# Side-chain replacements in a minibinder directed at endoribonuclease YbeY

The surface that the binder covers on YbeY, an endoribonuclease from Campylobacterales, is built from strands bearing both hydrophobic and acidic side chains, bordered by a helical segment and by loops. The binder, an 80-residue protein, meets this surface with two helices.

Target sequence: MLEIDNQTPLESDFLLLEKIADVLASTQIIELVLVSDETMREINRDLRDCDYATDVLSFPLEAIPHTPLGSVVINAPLAQENALKLGHSLEDEIALLFIHGVLHLLGYDHEKDKGEQRQKEGELIKAFDLPLSLIERTQEC

Starting binder sequence: SRRRRLQKKVRMLETEVERASGMVELLAFRLKQAQAQYAAAPTERIAARIRMLQTRLAANKELLARKIVQLAEAREELAQ

The two are predicted to dock like this:
Amino acid sequence: MLEIDNQTPLESDFLLLEKIADVLASTQIIELVLVSDETMREINRDLRDCDYATDVLSFPLEAIPHTPLGSVVINAPLAQENALKLGHSLEDEIALLFIHGVLHLLGYDHEKDKGEQRQKEGELIKAFDLPLSLIERTQEC
Amino acid sequence: SRRRRLQKKVRMLETEVERASGMVELLAFRLKQAQAQYAAAPTERIAARIRMLQTRLAANKELLARKIVQLAEAREELAQ
């Protein structure tokens, strides 16, 4: 299940993201927070001690009843810029960032999990007809 | 061995404390923003979000406090 805190003027029904969340975490709540570039920069500086904006951040939490699995924070303006540069829709870009962020919440976020995250991302990209040409875009501090 | 098991436990708890701390910070940040939004344009939708954030923030602060105690206990046991 997906809970959305959209702090941007982006208008979407988010149906694709809801379907993705249901596939990845059918019994758990995932929070999605869509933020401005300025807000992402502030979050990075204050919470991650990084002085730049990035496209997606993941805040995993121990799964407990009635508490979200974690939060995925997406920089919507940066996602829009990147979608234009790479030649695909904003919806596709946000979906790819969301998939990556959710897999990070599920524990695919370590270099020691070589291949499993990439394989799972590929399966989801194919299942939801997303562009296969995309490169991993997240930066972690 | 006992020492290796305790070292693994300490590293696991350190990760859990970092995760809980990050979530507390994110929730506090979101609450501050929601409170500012409410002050500028009060709506029931924003009020409900504030109540949800306050509840989750309190729960995660309690979780963090428990993990900090567990980490301290594990570190003391490893030092013996």

All complex structures are predicted, and the effects on binding drawn from them are computed rather than measured. Each step applies one or more replacements to the parent sequence, meaning the best binder so far, which is retained unless the variant ranks above it.

## 1. Arg49Glu

Arg49, on the binder's second helix, lies against target Asp5 and forms a salt bridge with it. In the Arg49Glu variant, predicted recognition of the target is poorer than in the parent sequence. No reliable binding arrangement emerges, plausibly because the charge reversal turns attraction to the aspartate into repulsion.

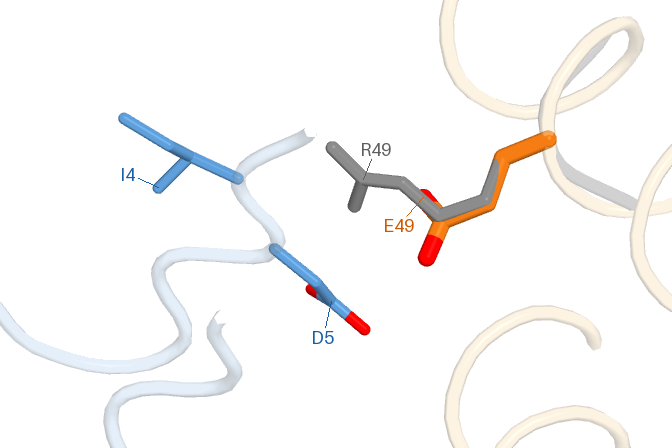
Arg49Glu, overlaid on the parent's pose, near target Ile4 and Asp5, with the old side chain gray, the new one orange and target residues blue. Throughout, dashed lines are the polar contacts of just the one model drawn; the text follows the consensus of the predictions, so the two can differ.

## 2. Phe29Leu, Arg30Tyr and Gln33His

On the binder's first helix, Phe29 rests on target Thr39 and Ile43, Arg30 pairs with target Asp5 and Glu31 while touching Val33, and Gln33 hydrogen-bonds to target Gln7. Together, Phe29Leu, Arg30Tyr and Gln33His are predicted to disfavor binding. The variant cannot be placed with confidence. Removing the positive charge between two acids is a likely contributor, although the three effects cannot be separated.

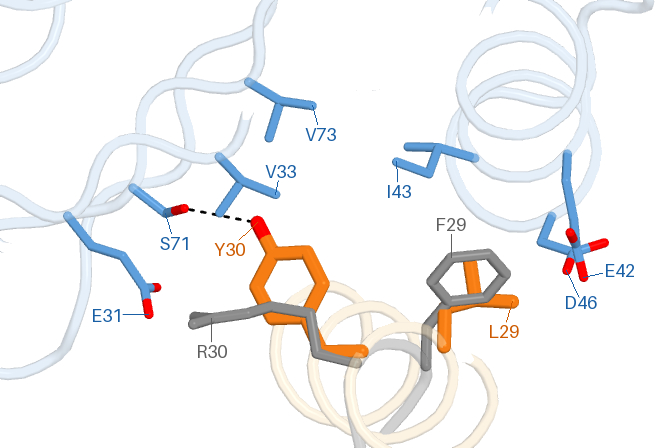
Arg30Tyr and Phe29Leu with target residues including Glu31, Val33 and Ile43.

## 3. Arg19Asn

Binder Arg19 lies against target Pro60. With Arg19Asn, computed engagement of the target improves, and the variant becomes the parent sequence. Asparagine keeps the proline contact, while binder Arg56 loses touch with target Pro68. A short side chain evidently suffices here, but the contacts do not explain the gain.

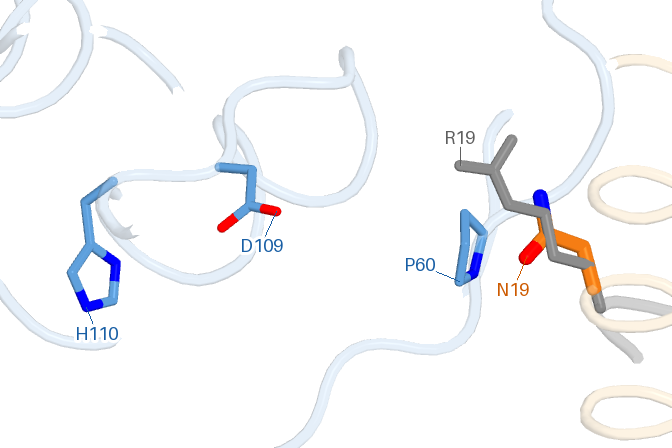
Arg19Asn near target Pro60, Asp109 and His110.

## 4. Arg49Lys

Binder Arg49 is salt-bridged to target Asp5. Arg49Lys is expected to improve binding and is carried forward. Lysine preserves the bridge, and binder Leu63 gains a contact with target Ile64. Comparison with glutamate suggests that this position favors a positive charge, though why lysine surpasses arginine is less clear.

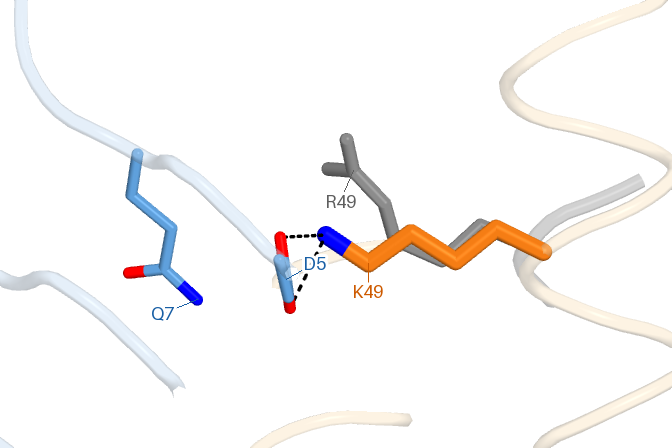
Arg49Lys beside target Asp5 and Gln7.

## 5. Glu16Lys, Asn19Tyr and Glu25Ile

Binder Glu16 sits near the like charge of target Glu62, while Asn19 touches target Pro60 and Glu25 target Leu47. One would expect the variant combining Glu16Lys, Asn19Tyr and Glu25Ile to bind more weakly than the parent sequence.

The lysine pairs with target Glu62, the tyrosine adds packing and a hydrogen bond with target His104, and the isoleucine meets target Asp46. However, binder Met23 loses target Gly70, and binder Phe29 exchanges target Glu42 and Ile43 for Gln7. Disturbance of the existing packing may outweigh the new interactions.

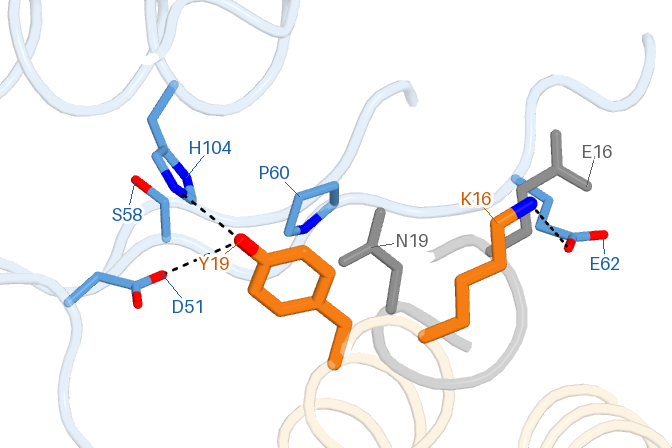
Asn19Tyr and Glu16Lys with target residues including Pro60, Glu62 and His104.

## 6. Ala20Trp and Met23Phe

Binder Ala20 only grazes target Leu61, whereas Met23 lies across target Phe59, Leu61 and Gly70. Modeled together, Ala20Trp and Met23Phe appear to impair binding. Tryptophan reaches target Leu61 and Glu62, phenylalanine trades target Phe59 for Pro68, and binder Leu63 loses target Ile64. Two rigid aromatic groups may fit here less well than a small residue and a flexible one.

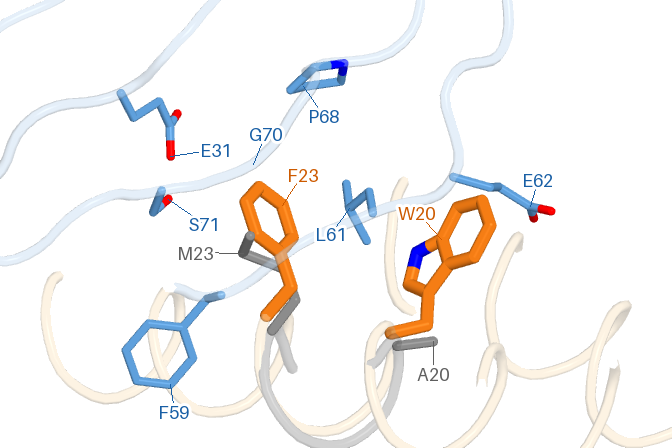
Met23Phe and Ala20Trp with target residues including Phe59, Leu61, Glu62 and Pro68.

## 7. Arg56His

In the current parent sequence, Arg56 forms salt bridges with target Glu3 and Glu31 and rests on Pro68. Predicted recognition is poorer in the Arg56His variant. Histidine makes no persistent contact with the target, probably because it is shorter and mostly uncharged, and so cannot span the two acids.

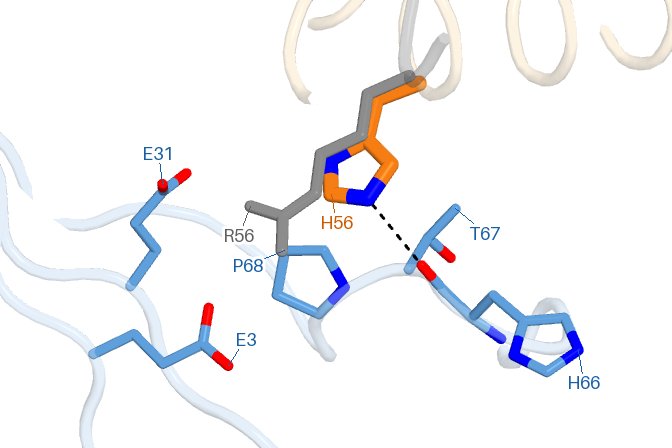
Arg56His with target residues including Glu3, Glu31 and Pro68.

## 8. Arg30Lys

Binder Arg30 bridges target Asp5 and Glu31 and lies against Val33. Arg30Lys is predicted to disfavor binding strongly. Lysine retains both bridges but loses the valine contact, and binder Arg56 no longer pairs with target Glu31. Charge alone thus seems insufficient: arginine's flat guanidinium group, with its several hydrogen-bond donors, may organize the surrounding charged network.

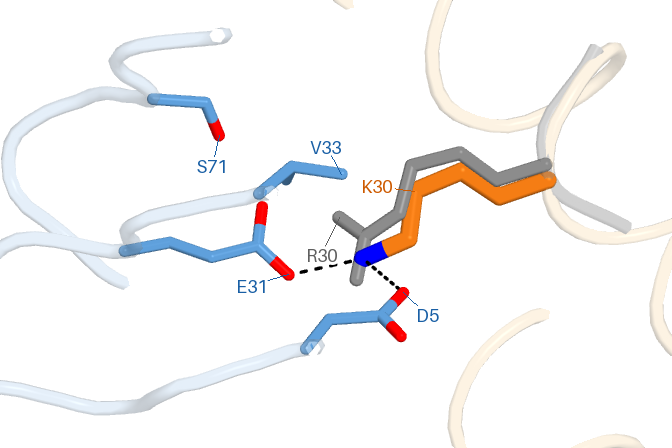
Arg30Lys among target Asp5, Glu31, Val33 and Ser71.

## 9. Met23Leu, Glu25Arg and Arg56His

Binder Met23 covers target Phe59, Leu61 and Gly70, Glu25 touches target Leu47, and Arg56 engages target Glu3, Glu31 and Pro68. With Met23Leu, Glu25Arg and Arg56His, computed engagement falls sharply. Of these target partners, leucine keeps only Leu61, arginine retains Leu47, and histidine offers just a hydrogen bond to Glu31. Hydrophobic packing and charge pairing probably suffer together.

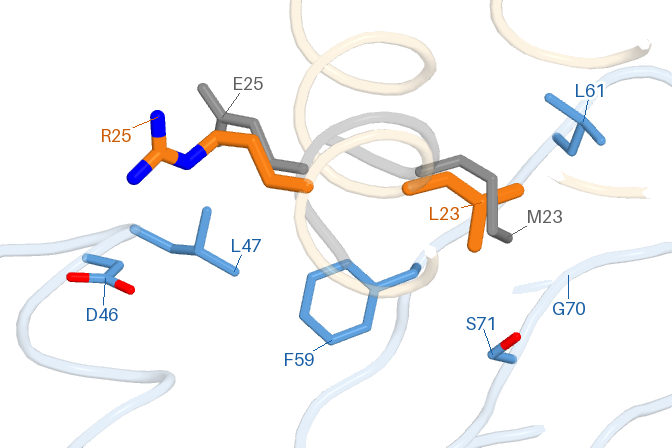
Met23Leu and Glu25Arg with target residues including Leu47, Phe59, Leu61 and Gly70.

## 10. Glu16Leu, Glu25Gly and Ala59Ile

Binder Glu16 faces target Glu62, Glu25 touches target Leu47, and Ala59 has no stable partner. Glu16Leu, Glu25Gly and Ala59Ile are jointly expected to improve binding, and all enter the parent sequence.

Leucine packs against target Glu62, glycine scarcely reaches target Leu47, and isoleucine makes no lasting contact, while binder Leu63 loses target Ile64. Relief of repulsion from an acidic surface is a reasonable explanation, but no single replacement can be credited.

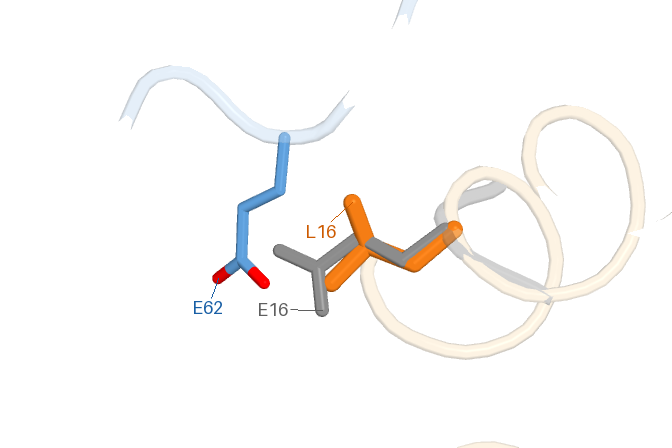
Glu16Leu beside target Glu62.

## 11. Glu44Asp

Glu44, on the binder's second helix, has no consistent contact with the target. One would expect the Glu44Asp variant to bind about as tightly as the parent sequence, which is retained. Aspartate likewise finds no partner, as befits a conservative replacement outside the interface.

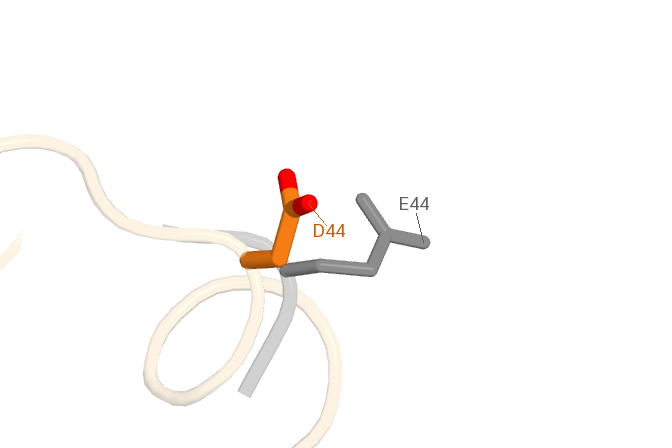
Glu44Asp, with no target residue near enough to be drawn.

## 12. Met52Asn

Binder Met52 makes only glancing contact with target Glu31. When modeled, Met52Asn appears to leave binding essentially unaffected, and it is not adopted. Asparagine has no stable partner, binder Arg30 loses target Val33, and binder Arg56 loses its bridge to target Glu3. These particular contacts may therefore be dispensable.

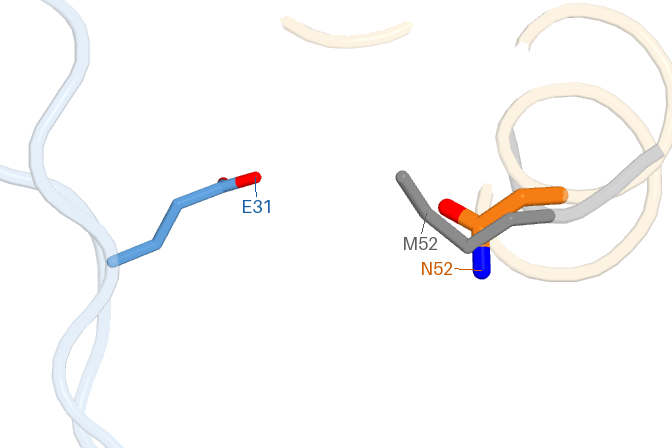
Met52Asn near target Glu31.

## 13. Leu16Lys, Leu26Met and Phe29Leu

Binder Leu16 touches target Glu62, Leu26 sits on target Phe59 and Val73, and Phe29 covers target Thr39, Glu42 and Ile43. With Leu16Lys, Leu26Met and Phe29Leu, predicted recognition is far poorer than in the parent sequence. Lysine merely brushes target Glu62, methionine loses target Val73, and the new leucine loses target Thr39. Thinner packing along the first helix is the likely cause, despite added contacts by binder Arg30 and Arg56.

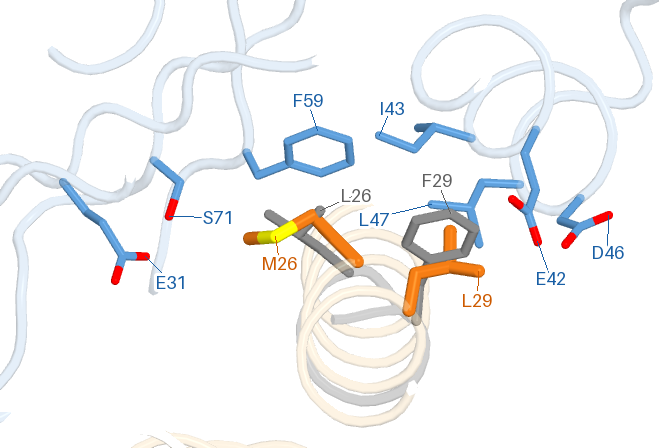
Leu26Met and Phe29Leu with target residues including Glu42, Ile43 and Phe59.

## 14. Met23Val

Binder Met23 spans target Phe59, Leu61 and Gly70. Met23Val is predicted to disfavor binding greatly. Valine keeps the two hydrophobic partners but falls short of the glycine. Methionine's length probably lets it fill the space over a residue with no side chain, and the β-branched valine is also less suited to a helix.

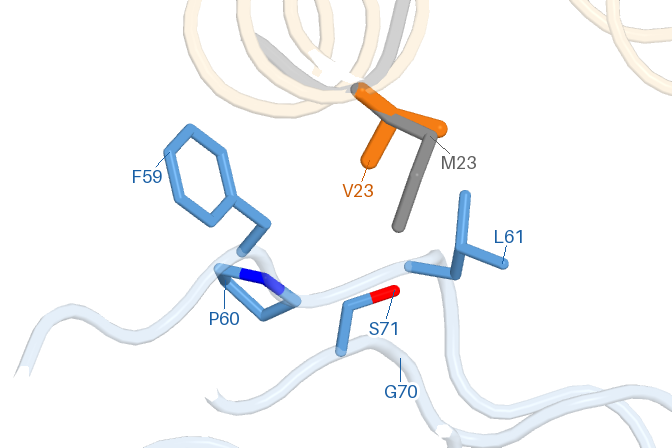
Met23Val with target residues including Phe59, Leu61 and Gly70.

## 15. Asn19Trp and Leu26Val

Binder Asn19 contacts target Pro60, and Leu26 contacts target Phe59 and Val73. With Asn19Trp and Leu26Val, computed engagement is much reduced. No trustworthy arrangement of the complex is obtained, so the cause is uncertain: valine may underfill the hydrophobic patch, tryptophan may crowd its neighbors, or both.

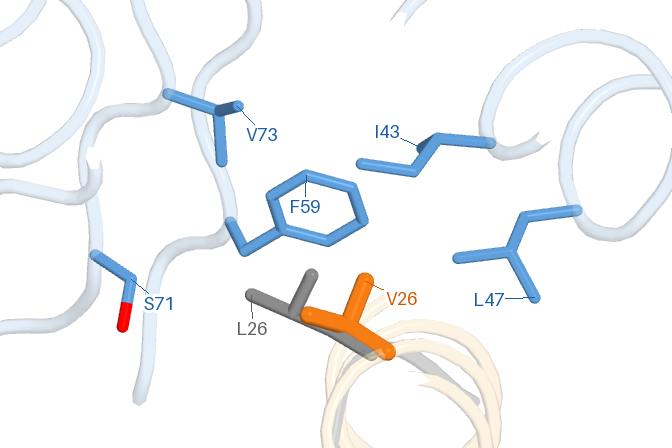
Leu26Val, overlaid on the parent's pose, with target residues including Phe59 and Val73.

## 16. Gly25Leu, Leu26Ile and Phe29Ser

Binder Gly25 grazes target Leu47, Leu26 rests on target Phe59 and Val73, and Phe29 meets target Thr39, Glu42 and Ile43. Gly25Leu, Leu26Ile and Phe29Ser together are expected to weaken binding severely.

The binder shifts on the surface. Leucine reaches target Asp46 and Leu47, isoleucine exchanges target Phe59 for Val33, and serine only skims target Gln7 and Thr39. Binder Glu18 gains a salt bridge to target Arg48, but binder Leu16 and Met23 lose target Glu62 and Gly70, respectively. Removing the aromatic ring while reshaping its neighbors plausibly unseats the helix.

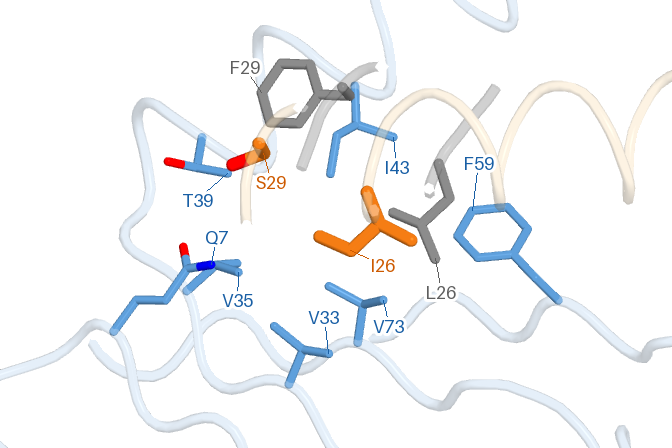
Leu26Ile and Phe29Ser with target residues including Val33, Thr39, Phe59 and Val73.

## 17. Ile46Leu and Asn60Thr

Binder Ile46 has no regular partner, and Asn60 lightly touches target Leu61. One would expect the variant with Ile46Leu and Asn60Thr to bind more tightly, and it becomes the parent sequence. Neither new residue adds a contact. Instead, binder Arg56, Ile59 and Leu63 gain packing against target Pro68, Ile64 and Leu61, respectively, while binder Arg30 loses target Val33. The benefit may be indirect, with the second helix settling against the target loop.

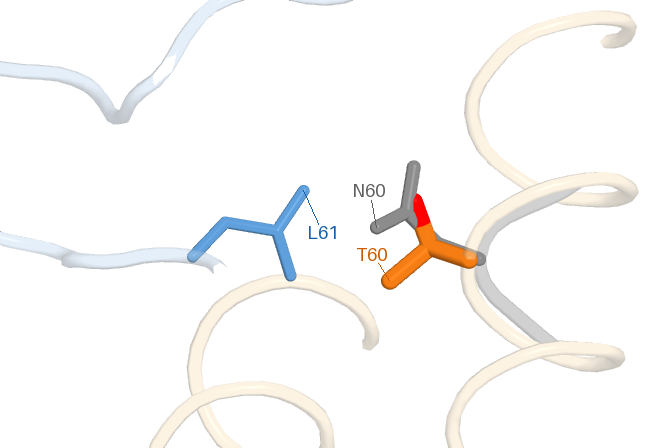
Asn60Thr beside target Leu61.

## 18. Gly22Asn, Thr60Val and Leu63His

Binder Gly22 and Thr60 just reach target Phe59 and Leu61, respectively, while Leu63 lies on target Leu61, Glu62 and Ile64. Modeled together, Gly22Asn, Thr60Val and Leu63His appear to leave binding about the same, and they are not kept. Asparagine and valine firm up the two marginal contacts. Histidine hydrogen-bonds to target Glu62 but gives up Leu61, and binder Ile59 loses target Ile64, so gains and losses may cancel.

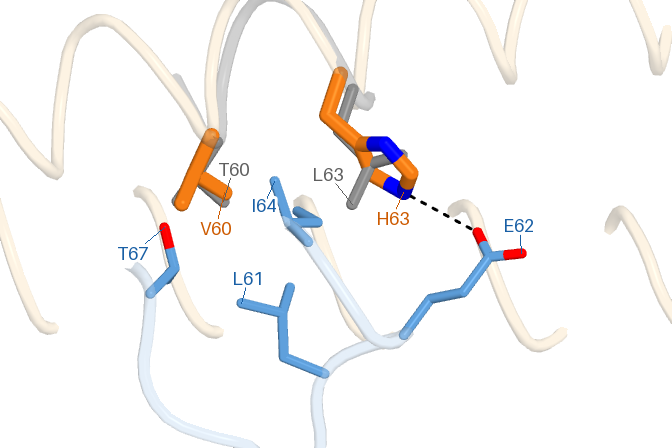
Leu63His and Thr60Val near target Leu61, Glu62, Ile64 and Thr67.

## The resulting design and the preferences of the target

The best design is that of step 17, whose predicted binding is far better than that of the starting sequence and whose interface is modeled with confidence. It carries Glu16Leu, Arg19Asn, Glu25Gly, Ile46Leu, Arg49Lys, Ala59Ile and Asn60Thr.

Final binder sequence: SRRRRLQKKVRMLETLVENASGMVGLLAFRLKQAQAQYAAAPTERLAAKIRMLQTRLAITKELLARKIVQLAEAREELAQ

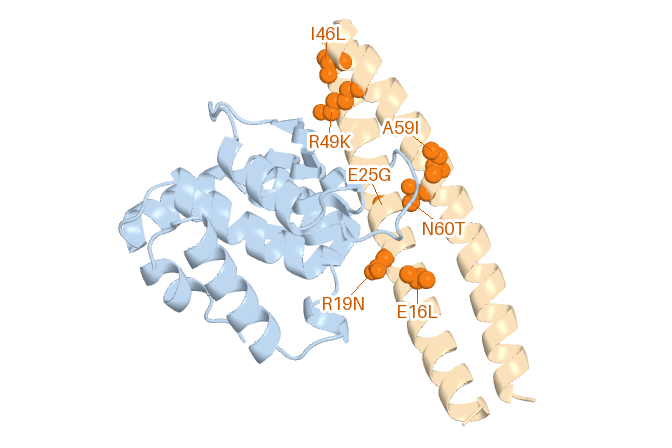
The final complex, with the target pale blue, the binder pale orange and the side chains that differ from the start as orange spheres.

The predictions favor a closely fitted hydrophobic ridge on the binder's first helix: Met23 across target Phe59, Leu61 and Gly70, Leu26 on target Phe59 and Val73, and the aromatic Phe29 against the target helix. The case for a long, flexible side chain at position 23 is the most direct, since positions 26 and 29 vary only in combination with others.

They also favor positive charges facing target Glu3, Asp5 and Glu31, specifically arginine at binder positions 30 and 56 and lysine at 49. Around this core, the best design places the small polar Asn19 on target Pro60 and hydrogen-bonds Gln33 to target Gln7. Its nonpolar Leu16, Ile59 and Leu63 line the target loop, where its Lys67 pairs with target Glu62.

The models argue against reversing or removing the positive charges at binder positions 30, 49 and 56, against shortening the ridge residues and, more tentatively, against an acid at position 16 or bulky aromatics at 19, 20 and 23. New contacts at the rim do not appear to compensate for disturbed packing at the center.